# Nanobody mutations against a Portibacter LytTR-type domain

The target is an HTH LytTR-type domain-containing protein from Portibacter: MYSFVAFCITQNQDMKIINPLIRKEGEINLMTASKAKIKLISSNKIHIIHKADILYLSADSNYCKVVLKSGKKILCSQTLKSVQEKLKSPHFFRCHQSYVFNMNYLESVCSTMSELHLIDGTIVPISRSNRAELKSLLKIWFD

The starting nanobody, numbered sequentially along its chain: EVQLVESGGGLVQAGGSLRLSCVASGITLEDDPLAWYRQPPGNERDWVATILNDKTDEADSVKGRFTVSRDNAKNTLYLQMNSLEPEDTATYYCWDRTNLIWGQGTLVTVSS

This is the structural model for those sequences.
Amino acid sequence: MYSFVAFCITQNQDMKIINPLIRKEGEINLMTASKAKIKLISSNKIHIIHKADILYLSADSNYCKVVLKSGKKILCSQTLKSVQEKLKSPHFFRCHQSYVFNMNYLESVCSTMSELHLIDGTIVPISRSNRAELKSLLKIWFD
Amino acid sequence: EVQLVESGGGLVQAGGSLRLSCVASGITLEDDPLAWYRQPPGNERDWVATILNDKTDEADSVKGRFTVSRDNAKNTLYLQMNSLEPEDTATYYCWDRTNLIWGQGTLVTVSS
Repeated sequence: MYSFVAFCITQNQDMKIINPLIRKEGEINLMTASKAKIKLISSNKIHIIHKADILYLSADSNYCKVVLKSGKKILCSQTLKSVQEKLKSPHFFRCHQSYVFNMNYLESVCSTMSELHLIDGTIVPISRSNRAELKSLLKIWFD
Repeated sequence: EVQLVESGGGLVQAGGSLRLSCVASGITLEDDPLAWYRQPPGNERDWVATILNDKTDEADSVKGRFTVSRDNAKNTLYLQMNSLEPEDTATYYCWDRTNLIWGQGTLVTVSS
């Protein structure tokens, strides 16, 4: 399901996952489930999707293009910033003024930290101002 | 309302120490990746340090002098700054990557 980064060595790695088996405290599971989805608004409909299905976001003029790991693309009537704020998830990193990527689908990062590669072959630039934090996060997140 | 409030900045002489605090309200910081950034006068914000769970990392320019930590019981992020240099003069911000929230900043001035 999720890709793990060890310089392009991937496995279905266990993030620190809150176990949803606590049914008697049902509100905790419901809150966890509600945080797993995001509502996206396009010009002709409302999309309810799992955040885990999102590969990356990109800016497209005043719109935000949401690219799913399935290859499906949703053109949202909201800005990249607005969609990023709704994600409320530490797995999504704004690596460039025009891109937010899901770190769970990172395949590799070039040694200069100028670009990254996602599991579908997409190449995303990393702006200079974001390289230091991203490098640190990759080190401590996947260590 | 969700907010992060930094404190502990001030004027300090080179070689001195300060401890910055960032107190969160309206959210819990416990599992969030948290960071300190700083903005020197007239410059862009620079990453200073990150904490995720028990793991920390600091920028090369401050490694060995600054230590990031947190106290989950107090919902507070800390930055211990030792051996301060004039180049450390900046407004320091805490950053919660999950909620995408910046604090208002606390000014640190290091005089020679």

All structures and binding changes here are computational predictions, not experimental observations.

## L52P/D57E

The starting nanobody is our template, the design to beat. In its CDR2, L52 packs against target I140 and W141, while D57 hydrogen-bonds to target S136 and forms a salt bridge with K139.

The mutant is predicted to weaken binding greatly, and no reliable pose emerges. Proline may distort the loop, or the longer glutamate may misplace its charge.

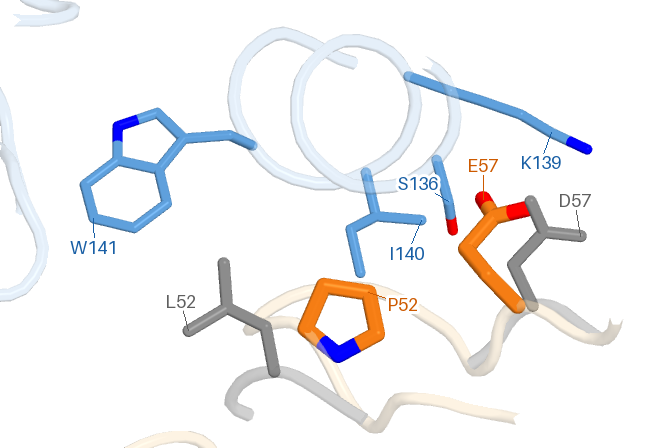
L52P/D57E overlaid on the template pose near target S136, K139, I140 and W141, with old side chains gray, new ones orange and target residues blue. These views use one predicted model apiece and draw its polar contacts as dashes; the text goes by what most predictions agree on, which may be fewer bonds.

## L52I/D57H

These mutations branch the leucine differently and remove the charge that pairs with target K139.

Predicted binding falls sharply, again without a dependable pose. Losing the salt bridge is a plausible cause, though isoleucine could also fit poorly.

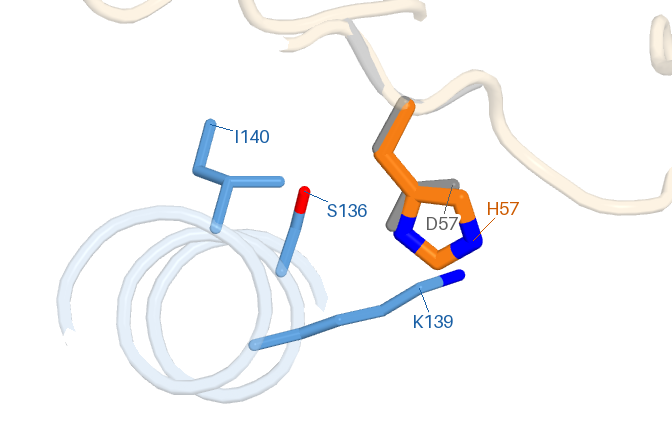
D57H overlaid on the template pose beside target S136, K139 and I140.

## L52H/R97Q

L52 changes together with R97 of CDR3, which hydrogen-bonds to the backbone of target P90 and F92 and lies against F93 and L137.

The pair is predicted to weaken binding severely, leaving the pose uncertain. Altering both loops may remove too much support at once.

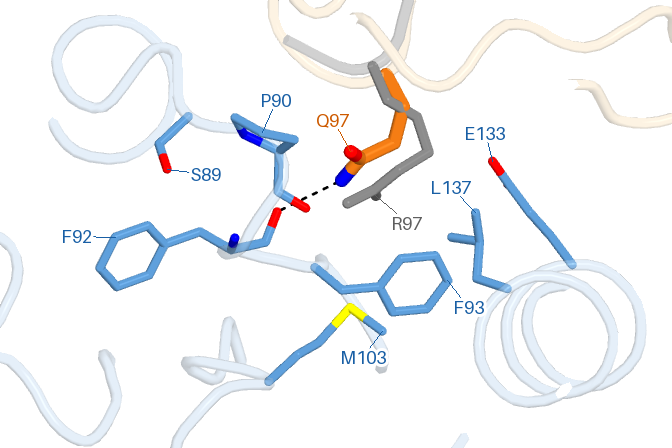
R97Q with target S89, P90, F92, F93, M103, E133 and L137.

## L100T

In CDR3, L100 rests against target Q84 and E85.

Threonine is predicted to strengthen binding, and this mutant becomes the template. Its partners are unchanged, so the contacts do not explain the gain. A small polar side chain may simply suit these polar neighbors better.

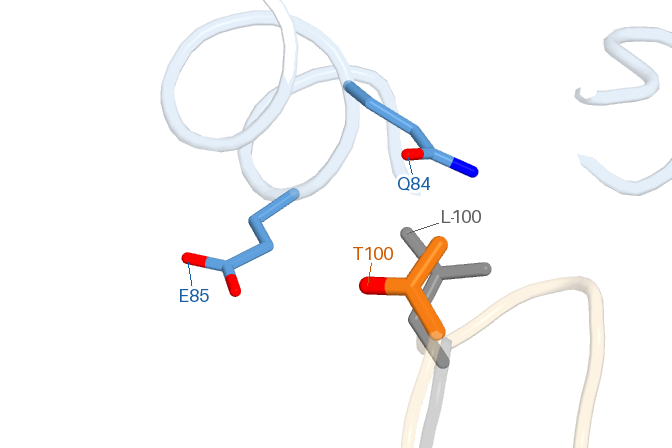
L100T beside target Q84 and E85.

## P33N/L52H

P33 of CDR1 sits against target P90, and L52 against target I140 and W141.

A large loss of binding is predicted, with no trustworthy pose. Both replacements bring polar groups to a largely nonpolar surface, which may be costly in this template.

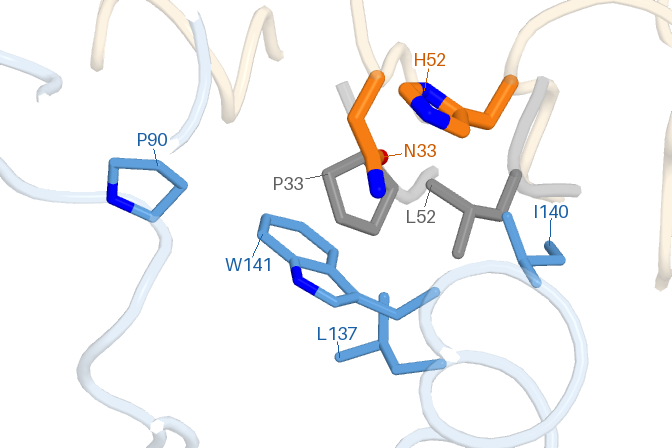
P33N/L52H with target P90, L137, I140 and W141.

## P33N/N53Y

The proline touching target P90 changes along with N53, a CDR2 residue without a consistent target contact.

This mutant, too, is predicted to bind far more weakly. N33 still meets P90, and Y53 only grazes target P90, H91 and W141. Binder K55 and T98 lose hydrogen bonds to the target backbone at D143 and S89, suggesting that the loops shift.

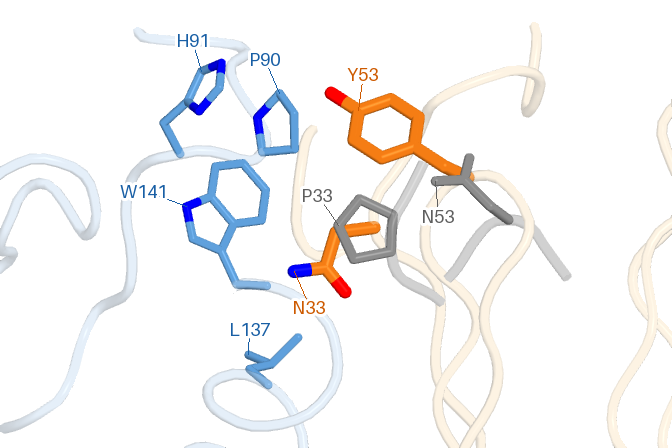
P33N/N53Y near target P90, H91, L137 and W141.

## D57E/N99D

D57 engages target S136 and K139, whereas N99 in CDR3 only brushes target K88.

Predicted binding weakens drastically, and no convincing pose is found. An acid near a lysine is evidently not sufficient. Since both D57E mutants fare badly, side-chain length may matter at 57, although neither tests it alone.

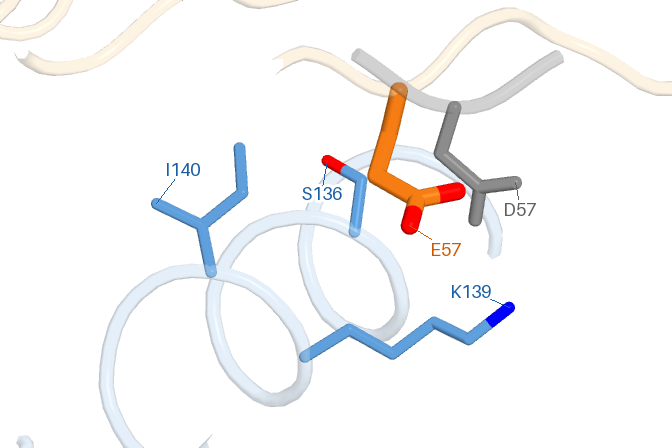
D57E beside target S136, K139 and I140.

## P33V/T100G

P33 contacts target P90, and T100 contacts target Q84 and E85.

The mutations are predicted to weaken binding. V33 packs against target W141 instead, while L52 loses that contact. G100 merely skims target K88. Removing this side chain may cost useful packing, but valine could share the blame.

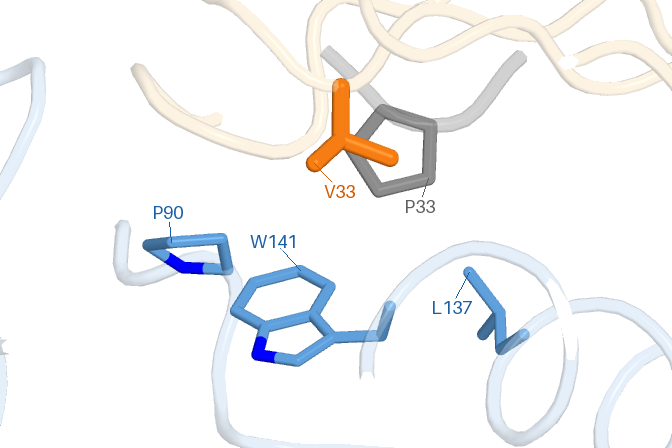
P33V among target P90, L137 and W141.

## D57T/T98L

Here D57, the partner of target K139, changes with T98 of CDR3. T98 lies against target S89 and P90, and its backbone hydrogen-bonds to that of S89.

The prediction is much weaker binding, with no settled pose. Threonine cannot form the salt bridge, and leucine may crowd the closely approaching backbones.

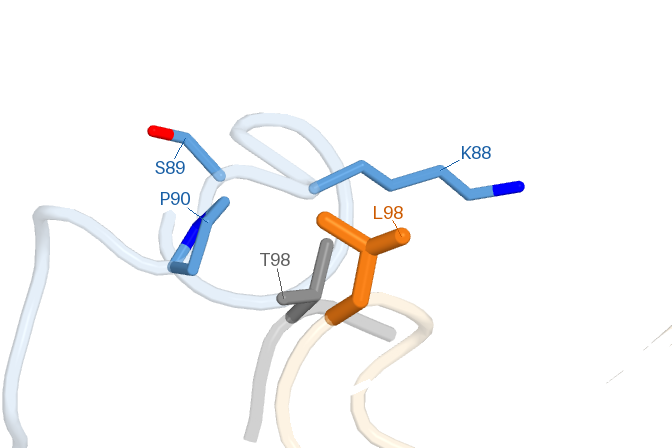
T98L next to target K88, S89 and P90.

## P33L/N99E

P33 rests on target P90, while N99 has only a glancing contact with target K88.

Binding is predicted to weaken substantially. L33 reaches target L137 and W141, but E99 hardly engages target K35 and K88. Binder D57, T98 and T100 lose packing against K139, S89 and Q84, respectively, so the new hydrophobic contacts may come at the expense of overall fit.

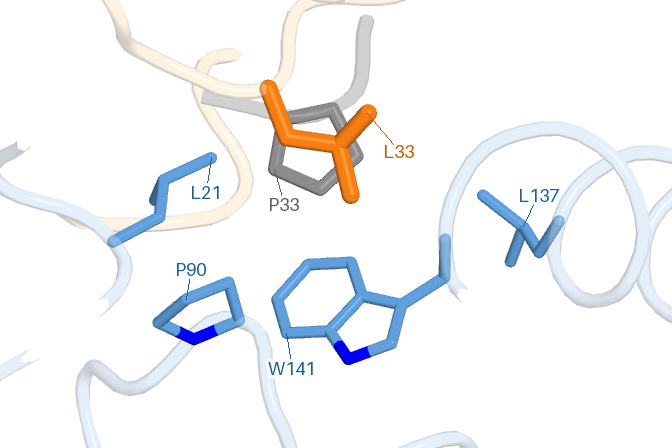
P33L with target L21, P90, L137 and W141.

## P33N/T56W

The proline facing target P90 changes with T56, a CDR2 residue in faint contact with target I140.

This combination is predicted to strengthen binding and becomes the template. N33 keeps the packing and hydrogen-bonds to the P90 backbone, which proline cannot do. W56 remains marginal at I140. Binder T50 gains a hydrogen bond to target E133, although L52, D57 and T98 give up some contacts.

The N33 hydrogen bond may help, but earlier P33N mutants fare poorly, so the accompanying mutation seems to matter. Neither change can take sole credit.

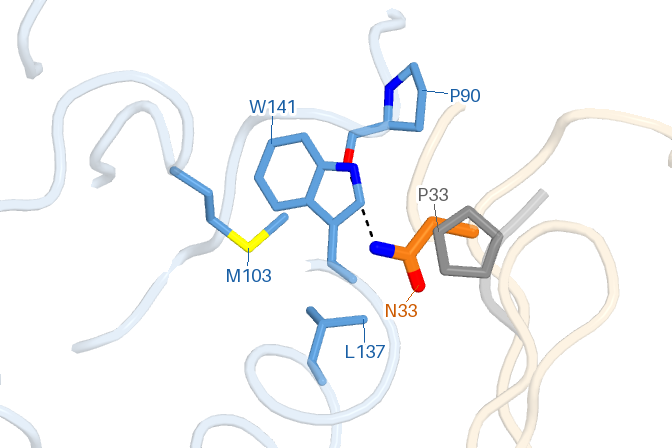
P33N with target P90, M103, L137 and W141.

## R97Q

In the current template, R97 packs against target F93 and forms a salt bridge with target E133.

Glutamine is predicted to weaken binding. It keeps F93 and hydrogen-bonds to the backbone of target F92, but the salt bridge disappears, as does the bond from binder T50 to E133. Extra packing by N33, T50 and L52 apparently does not compensate.

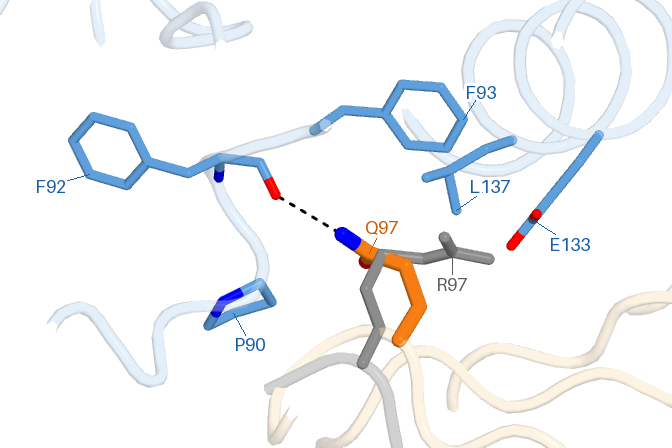
R97Q with target P90, F92, F93, E133 and L137.

## L52H/R97Q with N33, W56 and T100

R97 still meets target F93 and E133, while L52 now lies against target L137 and W141.

This time the pair is predicted to strengthen binding, giving a new template. Q97 again bonds to the F92 backbone, and H52 packs against W141. Binder N33 gains packing with L137 and a hydrogen bond to W141.

Only H52 distinguishes this mutant from the preceding one, so histidine helps in this setting, perhaps by letting N33 engage W141. The same pair's large predicted loss in the starting nanobody shows how much the surrounding residues matter.

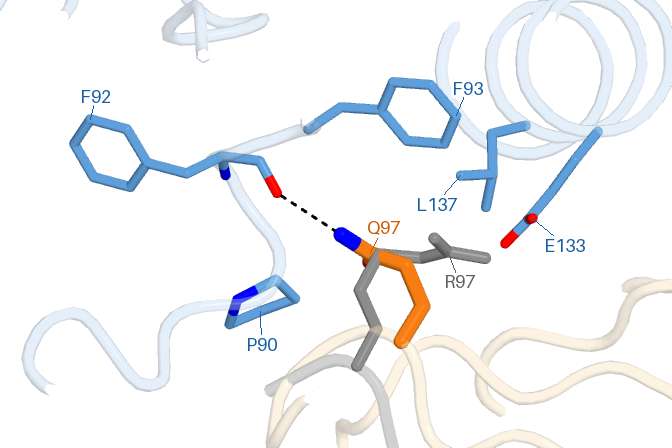
R97Q in the L52H/R97Q mutant, with target P90, F92, F93, E133 and L137.

## K55I/T98I

K55 of CDR2 leans against target I140, and T98 against target K88, S89 and P90.

A steep drop in binding is predicted. Both isoleucines keep those partners, and N99 and T100 gain hydrogen bonds to target K88 and K81. Binder W95, however, loses its hydrogen bond to target E133. That may contribute, but the contacts do not clearly explain so large a drop.

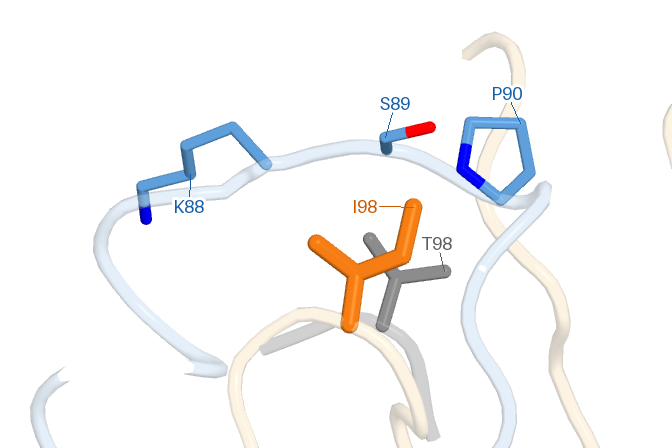
T98I beside target K88, S89 and P90, with the template overlaid on the mutant pose.

## T100K

T100 now packs against target Q84.

Lysine is predicted to weaken binding. It retains Q84 but forms no salt bridge with nearby target E85. As with leucine, a longer side chain may suit this spot less well than threonine.

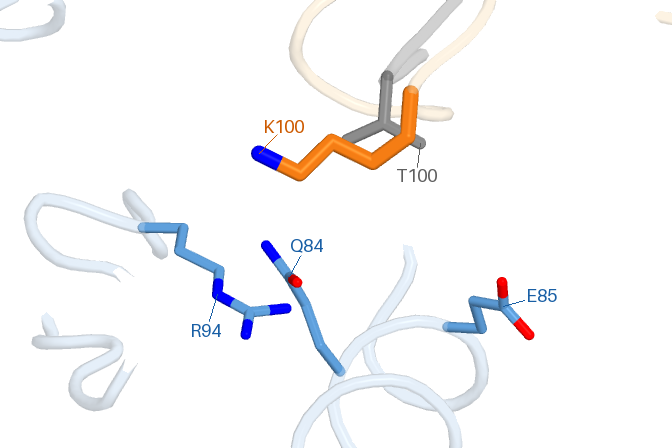
T100K near target Q84, E85 and R94.

## What this target wants from a binder

The best design carries P33N/L52H/T56W/R97Q/L100T and is predicted to bind far more strongly than the starting nanobody, with a confidently modelled interface: EVQLVESGGGLVQAGGSLRLSCVASGITLEDDNLAWYRQPPGNERDWVATIHNDKWDEADSVKGRFTVSRDNAKNTLYLQMNSLEPEDTATYYCWDQTNTIWGQGTLVTVSS

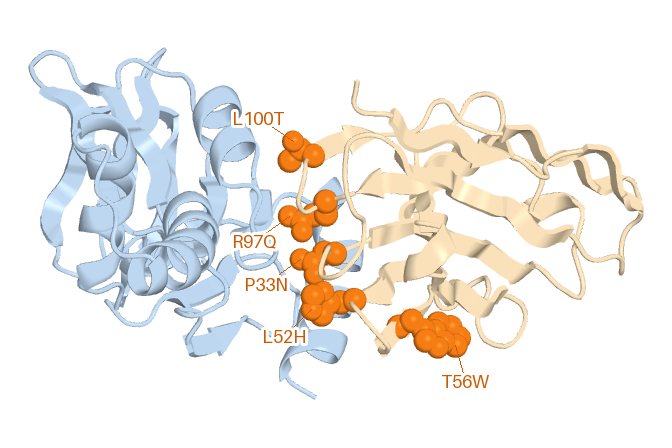
The final complex, with the target pale blue, the binder pale orange and side chains that differ from the start as orange spheres.

The predictions favor a binder that covers the target's hydrophobic P90, L137, I140 and W141 while satisfying nearby hydrogen-bonding groups. Asparagine at binder position 33 does both, alongside histidine at 52, with T50 and K55 adding packing. Glutamine at 97 meets target F92 and F93, but is favored only in combination with H52 and the earlier mutations. W56 accompanies a gain without an obvious interface role.

Around this patch, the predictions favor aspartate at binder 57 for target S136 and K139, and compact, polar threonines at 98 and 100. Binder Y37 and W95 hydrogen-bond to target E133, and W47 packs along the same helix, though none of these is tested by mutation.

The changes to avoid are replacing D57, placing aliphatic residues at 33 or 98, adding acids at 99 and lengthening the side chain at 100. Except at 100, these cautions rest on double mutants, so they apply most firmly to the combinations tried.